Interviewer: A binder has to pay for stripping water from a protein surface, by covering greasy side chains and finding partners for the polar groups it buries. How can a 65-residue minibinder do that on this DUF6036 domain-containing protein from the Bacteroidota/Chlorobiota group?

The target is: MILHQDFKELLELLDKNQVEYLIVGAFALGFYGNPRTTGDIDIWINISKENARQMVKTFEEFGISSLGYSEKDFMDKDVVVQIGVVPVRIDILTGISGVEFNEAYKNREEKTINEVTLKYLSREDFIKNKLASGRKKDLADIETILTTRDKK

The starting binder is: SELERIIEVLEPIIRALHQILFNFQRKKKREGSLSEEEQRMFNVFLKIYEELKAIENELEEIAKQ

Co-folded model of the target and the binder:
Amino acid sequence: MILHQDFKELLELLDKNQVEYLIVGAFALGFYGNPRTTGDIDIWINISKENARQMVKTFEEFGISSLGYSEKDFMDKDVVVQIGVVPVRIDILTGISGVEFNEAYKNREEKTINEVTLKYLSREDFIKNKLASGRKKDLADIETILTTRDKK
Amino acid sequence: SELERIIEVLEPIIRALHQILFNFQRKKKREGSLSEEEQRMFNVFLKIYEELKAIENELEEIAKQ
Repeated sequence: MILHQDFKELLELLDKNQVEYLIVGAFALGFYGNPRTTGDIDIWINISKENARQMVKTFEEFGISSLGYSEKDFMDKDVVVQIGVVPVRIDILTGISGVEFNEAYKNREEKTINEVTLKYLSREDFIKNKLASGRKKDLADIETILTTRDKK
Repeated sequence: SELERIIEVLEPIIRALHQILFNFQRKKKREGSLSEEEQRMFNVFLKIYEELKAIENELEEIAKQ
């Protein structure tokens, strides 16, 4: 898997600032043996005052502070903060269907790619999320996960 | 409604400006600076972006009433 430079820098800053996050969505599916895109990344973050403060700091260090993000942008339930477009689309989420952040974070998987350690949704929690969403695309993603070996 | 239609027209413009500003900021971070022309363009697009976001926010608040 090749990591776009902007994704690499963001993920390094998230770790540096101790942001609690999980990679989800199509990017996370790639860890389970069927990479489908490197043009967008979905990052699920915990809702807490500390995490929100560190997200603002991360965006400042990432160089996008002029876009005007504040702690409030990361504290609301069911928020999507969308940055850029394909091939560098970054979505910051505060919730996903079917799973709770603290349990998913406890069960998370980690993998090192290009000297960056990535934290992502476990196979079990990925399946829970896709089942809760119920879309046809999500059912195909579940089939992929059930028929492939763990590719850490 | 007319209000909702105006908001829908503004959204893609704001998204385009957001991407332009994102690309300038990432370029500046990677290269250390923008050219004078690029910096002037960035300042103009940032001003437009900020004004349109403020307008969109006001229209959305009106639409909730």

Designer: The site mixes hydrophobic residues, acidic side chains and exposed backbone, and the starting binder has no reliable placement on it. Every structure and change in binding here is a model's prediction, not a measurement.

Interviewer: Does the binder grip the target more tightly with Q25E+R26A?

Designer: No, predicted binding is weaker. These substitutions add an acid and remove a positive charge on the binder's first helix. Neither version docks convincingly, so contacts cannot explain the drop. The starting sequence remains the working design.

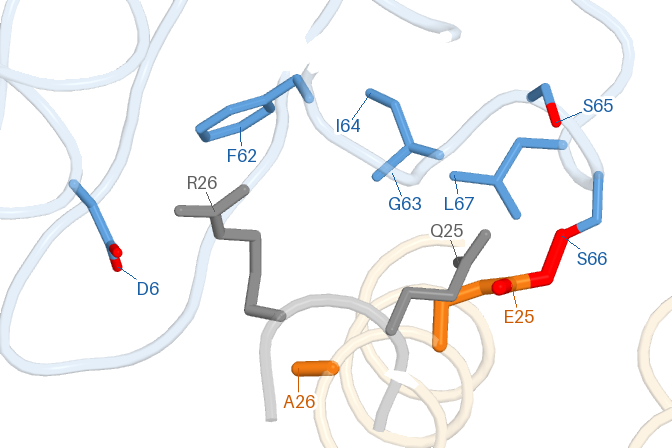
Q25E+R26A near target D6 and F62 through L67, with old side chains gray, new ones orange and target residues blue. Here and below, any dashes link polar atoms that lie close in one sampled model; the discussion ignores those that don't recur across predictions.

Interviewer: Where does H18M+K29Y belong: stronger, weaker or unchanged?

Designer: Weaker, by prediction. Two polar side chains on the first helix become more hydrophobic, but the binder still finds no settled position, and I cannot apportion the blame. We keep the starting sequence.

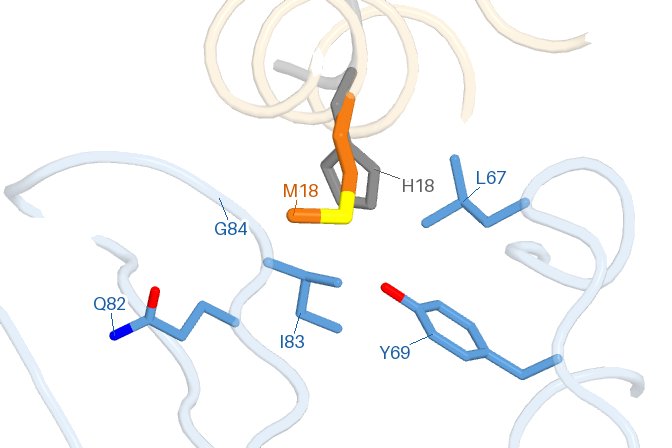
H18M near target L67, Y69 and I83.

Interviewer: Is Q19E worth making?

Designer: Probably, yes: a gain is predicted. The binder now takes up a defined pose, with its E19 against target V85. Glutamate is about the size of glutamine, and that contact does not explain why its charge should help. This candidate becomes the working design.

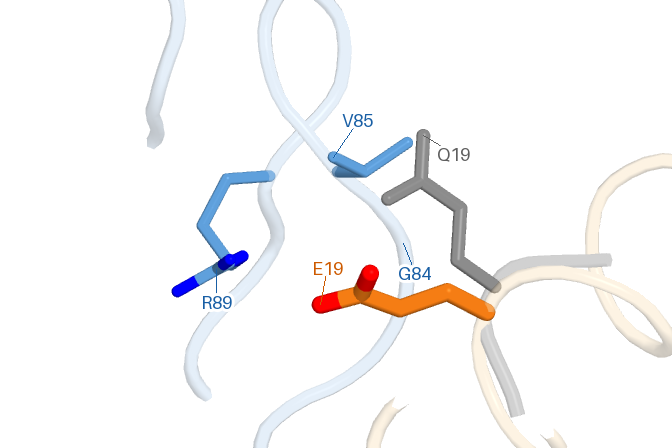
Q19E with target G84, V85 and R89.

Interviewer: Suppose the working design acquires F22Y+K28R. Which way does binding move?

Designer: Sharply upward, the model predicts. Binder F22 already nestles among target F62, I64, L67, I83, G84 and V88. Tyrosine keeps all of those except V88, and its hydroxyl hydrogen-bonds to target D6. Binder K28 has no lasting contact, and R28 only grazes target S66. Meanwhile, binder Q25 gains a hydrogen bond to the target's S65 backbone, and binder R26 settles against target I64. Tyrosine plausibly suits a greasy patch with an acid at its edge, but the substitutions arrive together, so neither gets sole credit. Both carry forward.

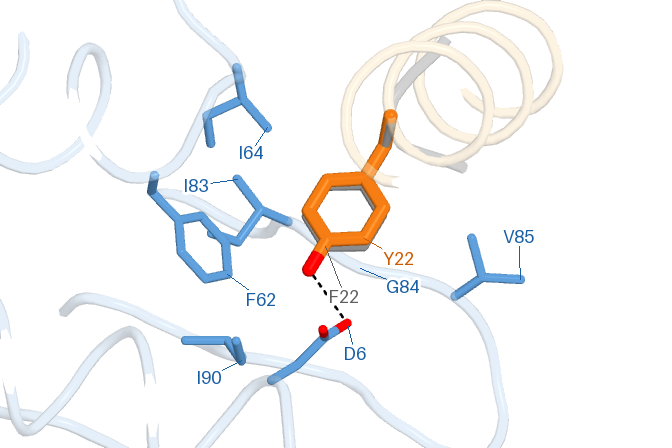
F22Y among target D6, F62, I64, I83 and G84.

Interviewer: Should K29I bind worse than the working design?

Designer: Yes, far worse in the prediction. Binder K29, on the first helix, hydrogen-bonds to the backbone of target E61. With isoleucine, the binder no longer docks reliably. A short, branched hydrocarbon cannot donate that bond, which may be part of the reason. Lysine stays.

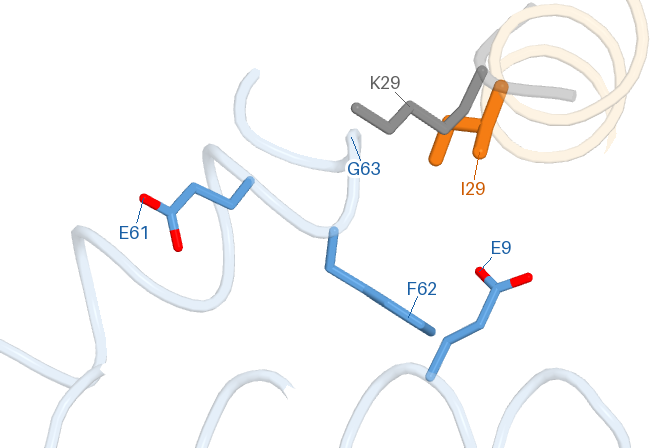
K29I, laid onto the earlier design's pose, near target E9, E61 and F62.

Interviewer: Does E19R+K29S reduce binding?

Designer: Yes, the predicted loss is large. Binder R19 rests on target V85 just as glutamate does, but S29 loses the bond to target E61 and only brushes F62. Binder R15 also loses its hydrogen bond to the target's Q82 backbone. Serine may be too short, though the charge reversal at 19 could contribute too. Neither substitution is kept.

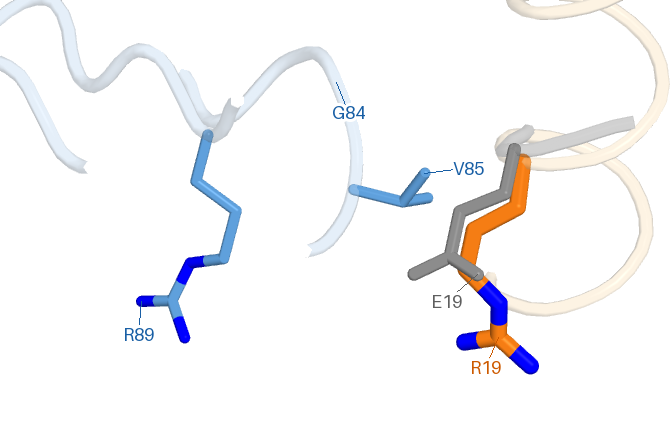
E19R with target G84, V85 and R89.

Interviewer: Does K53R make a tighter binder?

Designer: No, predicted binding is essentially unchanged. On the binder's second helix, K53 has no persistent partner, whereas arginine hydrogen-bonds to the backbone of target L67. However, binder L21 loses its packing against that same leucine. The two effects may cancel, so an extra hydrogen bond need not be a net gain. We keep K53.

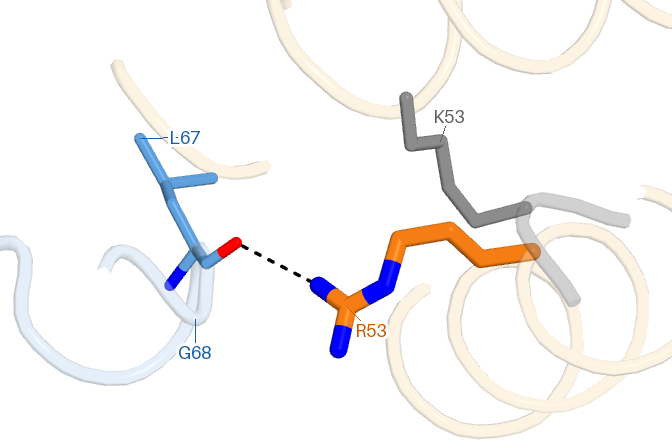
K53R beside target L67 and G68.

Interviewer: How would you classify N23S+K29A: stronger, weaker or unchanged?

Designer: As a weaker binder, on the model's estimate. Binder position 23 only skims target V85, whether asparagine or serine. A29 gives up the bond to target E61 and makes only faint contact with F62. Binder R30 picks up a salt bridge with target D6, apparently not enough to compensate. Losing the lysine is the likelier cause, although this pair does not isolate it. The working design stands.

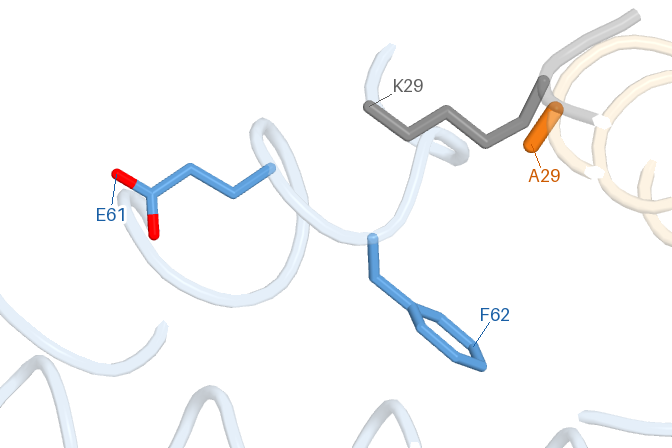
K29A beside target E61 and F62.

Interviewer: What about Y22D? Is it worthwhile?

Designer: Probably not; binding is predicted to fall steeply. Binder Y22 covers the target's hydrophobic patch and bonds to D6, while the aspartate candidate has no dependable pose. Aspartate removes the ring and would put a negative charge among greasy residues near another acid, all plausibly costly. Y22 stays.

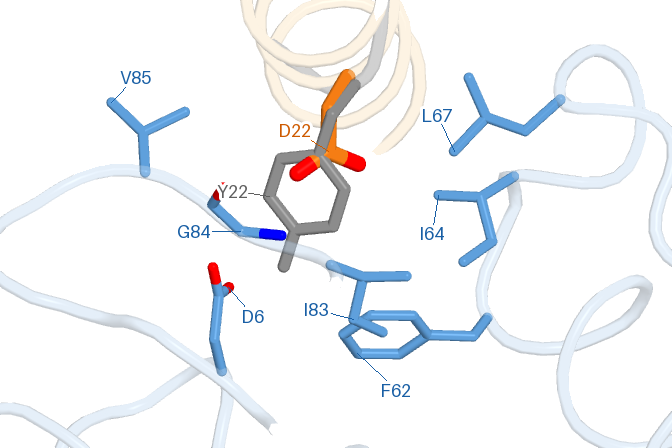
Y22D, laid onto the earlier design's pose, near target D6, F62, I64, L67 and I83.

Interviewer: If we introduce Q25F, where does binding go?

Designer: A long way down, by prediction. Binder Q25 lies against target I64 and S66 and hydrogen-bonds to the backbone of S65 and S66. Phenylalanine touches target G63, I64, S66 and L67, but cannot make those bonds. Other contacts go too: binder R15 with the target's Q82 backbone, Y22 with target L67, and R26 with target I64. I infer that this stretch needs a polar partner, and that the ring disturbs the fit of the helix. We retain Q25.

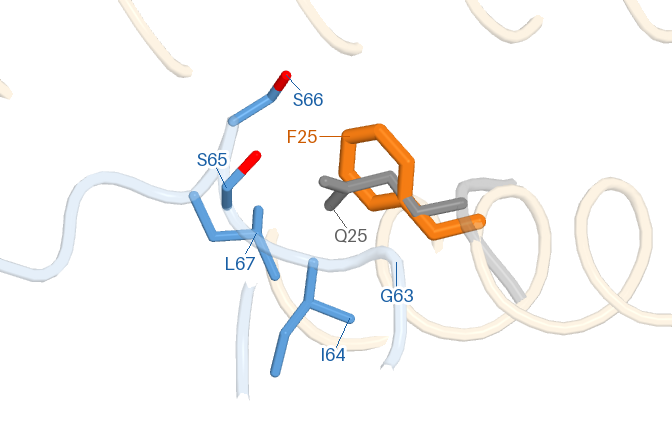
Q25F against target G63, I64, S65, S66 and L67.

Interviewer: Would you expect N23V+L46H to bind worse than the working design?

Designer: No, it is predicted to bind better. Binder V23, like the asparagine, hardly reaches target V85. On the second helix, L46 packs against target S66; histidine preserves that contact and adds a hydrogen bond to the S66 backbone. Binder Y22 does lose contact with target L67. The new bond is an appealing explanation, but neither substitution is tested alone. Both enter the working design.

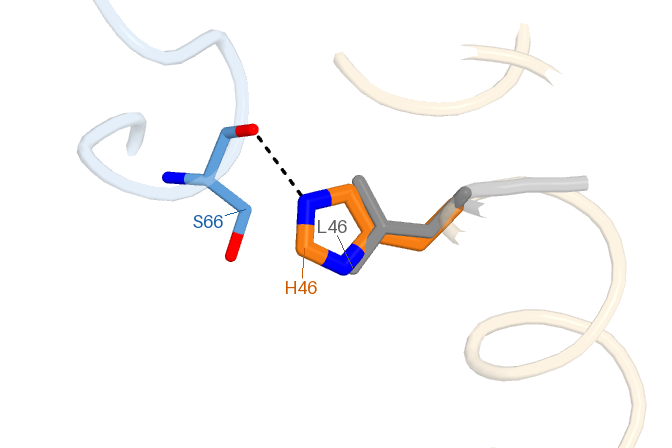
L46H beside target S66.

Interviewer: Does Y22F+Q25A weaken binding?

Designer: Yes, the model expects it to. Binder F22 keeps the hydrophobic contacts and adds target V88, but has no hydroxyl for target D6. Binder A25 loses the backbone bonds to target S65 and S66, and only just reaches G63 and I64. Both positions shed hydrogen bonds, so either or both could account for the decline. Y22 and Q25 remain.

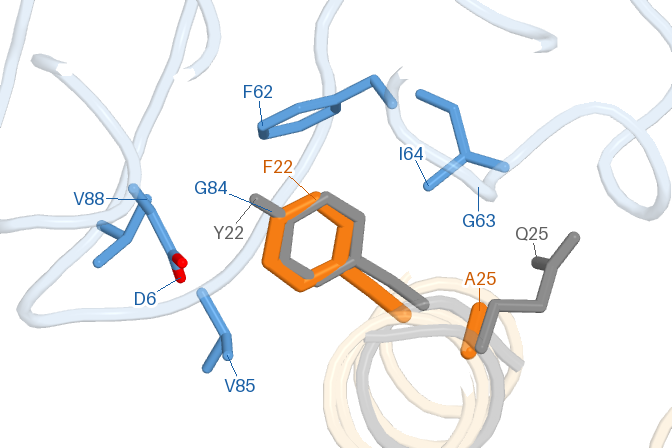
Y22F+Q25A near target D6, F62, G63, I64 and V88.

Interviewer: Is binding any tighter with K64A?

Designer: No, the prediction is about the same. Binder position 64 lies at the far end of the second helix, and neither lysine nor alanine keeps contact with the target, so there is presumably little to gain or lose. The working design is unchanged.

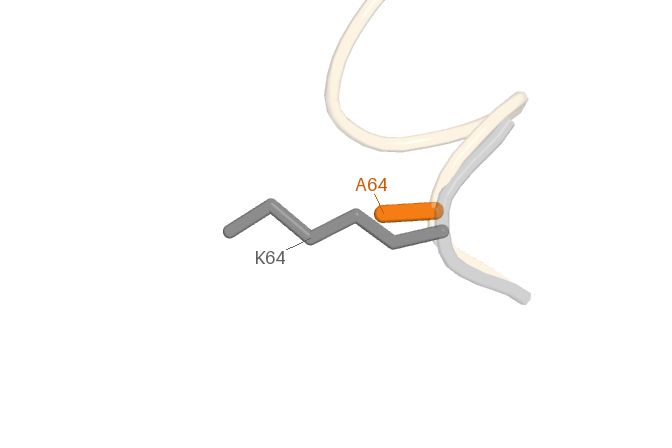
K64A, with no target residue close enough to be drawn.

Interviewer: Stronger, weaker or no change for K29V?

Designer: Weaker, according to the model. Valine forfeits the bond to the target's E61 backbone and merely brushes F62 and G63. Binder Q25, one helical turn away, also loses its bond to the target's S65 backbone. This single substitution suggests that lysine both makes its own contact and helps seat its neighbor. K29 stays.

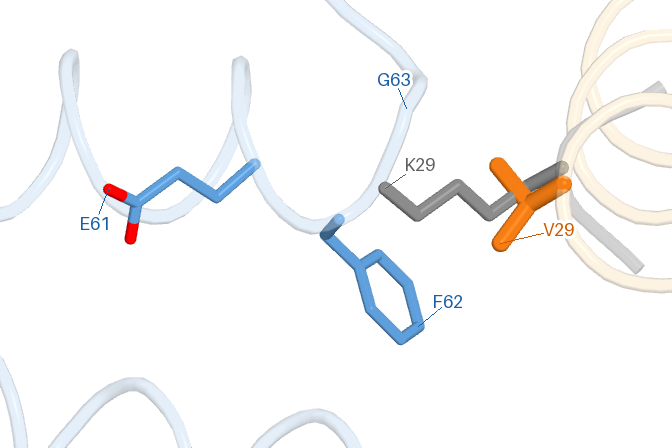
K29V beside target E61, F62 and G63.

Interviewer: Would H18Q pay off?

Designer: Probably not; a large drop is predicted. Binder H18 packs against target L67 and I83 while hydrogen-bonding to Y69. Glutamine keeps the hydrogen bond but loses the packing. Binder R15 still bonds to target Q82, though no longer to its backbone. The flat histidine ring seems to supply a fit that a flexible amide cannot, so we keep it.

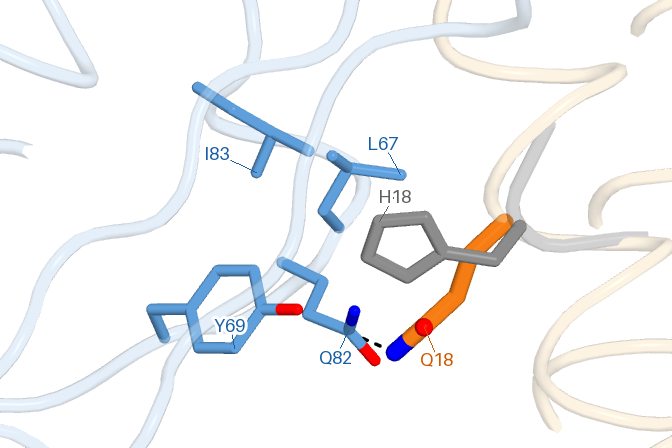
H18Q among target L67, Y69, Q82 and I83.

Interviewer: And with H18Q+K29V together, which way does binding shift?

Designer: Far downward, in the prediction. Here binder Q18 keeps both the bond to target Y69 and contact with L67, but still misses I83. V29 again lacks the bond to target E61. Binder Q25 gains contact with target G63 while losing its S66 packing and S65 backbone bond. Both glutamine candidates lack the I83 contact, which hints that it matters. Neither substitution carries forward.

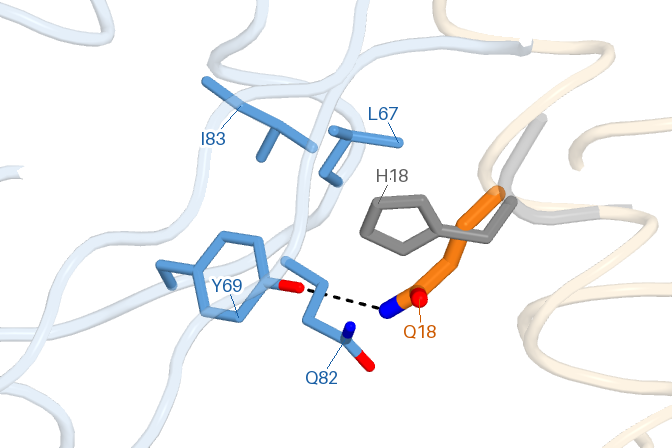
H18Q, from the paired substitution, with target L67, Y69, Q82 and I83.

Interviewer: Should Y22Q bind worse than the working design?

Designer: Yes, much worse, the model says. Binder Y22 bonds to target D6 and packs on F62, I64, I83 and G84; with glutamine, no trustworthy pose emerges. Glutamine is neutral and can hydrogen-bond, so charge alone is unlikely to explain the earlier aspartate result. The common loss is the aromatic ring. Tyrosine stays.

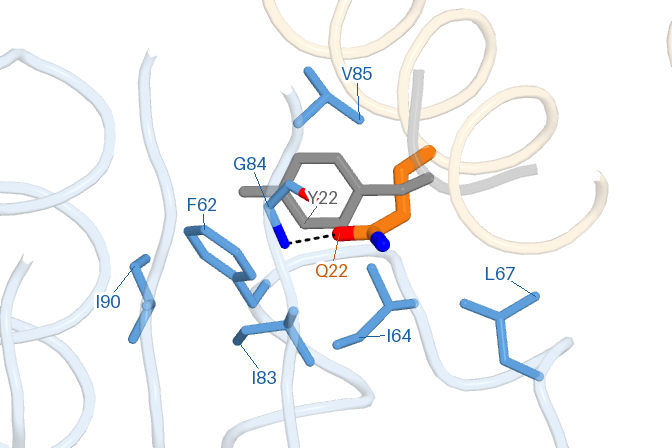
Y22Q near target F62, I64, L67, I83 and G84.

Interviewer: Which design comes out best overall?

Designer: The one carrying Q19E+F22Y+N23V+K28R+L46H. It has a confidently modelled interface and is predicted to bind far better than the start.

Its sequence is: SELERIIEVLEPIIRALHEILYVFQRKRKREGSLSEEEQRMFNVFHKIYEELKAIENELEEIAKQ

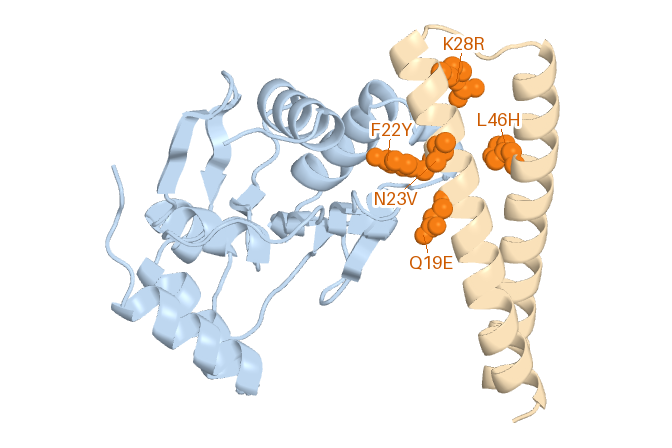
The final complex, with the target pale blue, the binder pale orange and side chains that differ from the start as orange spheres.

Interviewer: So what does this target want from a binder?

Designer: The predictions favor a first helix with rings on the hydrophobic patch and polar groups around it. At binder position 22 they favor tyrosine, covering target F62, I64, I83 and G84 and reaching D6. At 18 they favor histidine, which packs on target L67 and I83 and bonds to Y69.

Around these, the target's backbone takes hydrogen bonds from long polar binder side chains: R15 at Q82, Q25 at S65 and S66, and K29 at E61. Binder R26 bonds to the F62 backbone and forms salt bridges with target D6 and E9. Glutamate is favored over glutamine at binder 19, beside target V85, for unclear reasons, and binder L21 rests on target L67. From the second helix, F42 and H46 meet target S66, and Y49 meets L67, with H46 and Y49 also bonding to backbone.

The predictions argue against replacing the rings at 18 and 22 with flexible or small polar groups, and against hydrophobic replacements for Q25 or K29, whose backbone bonds extra greasy contact does not appear to repay.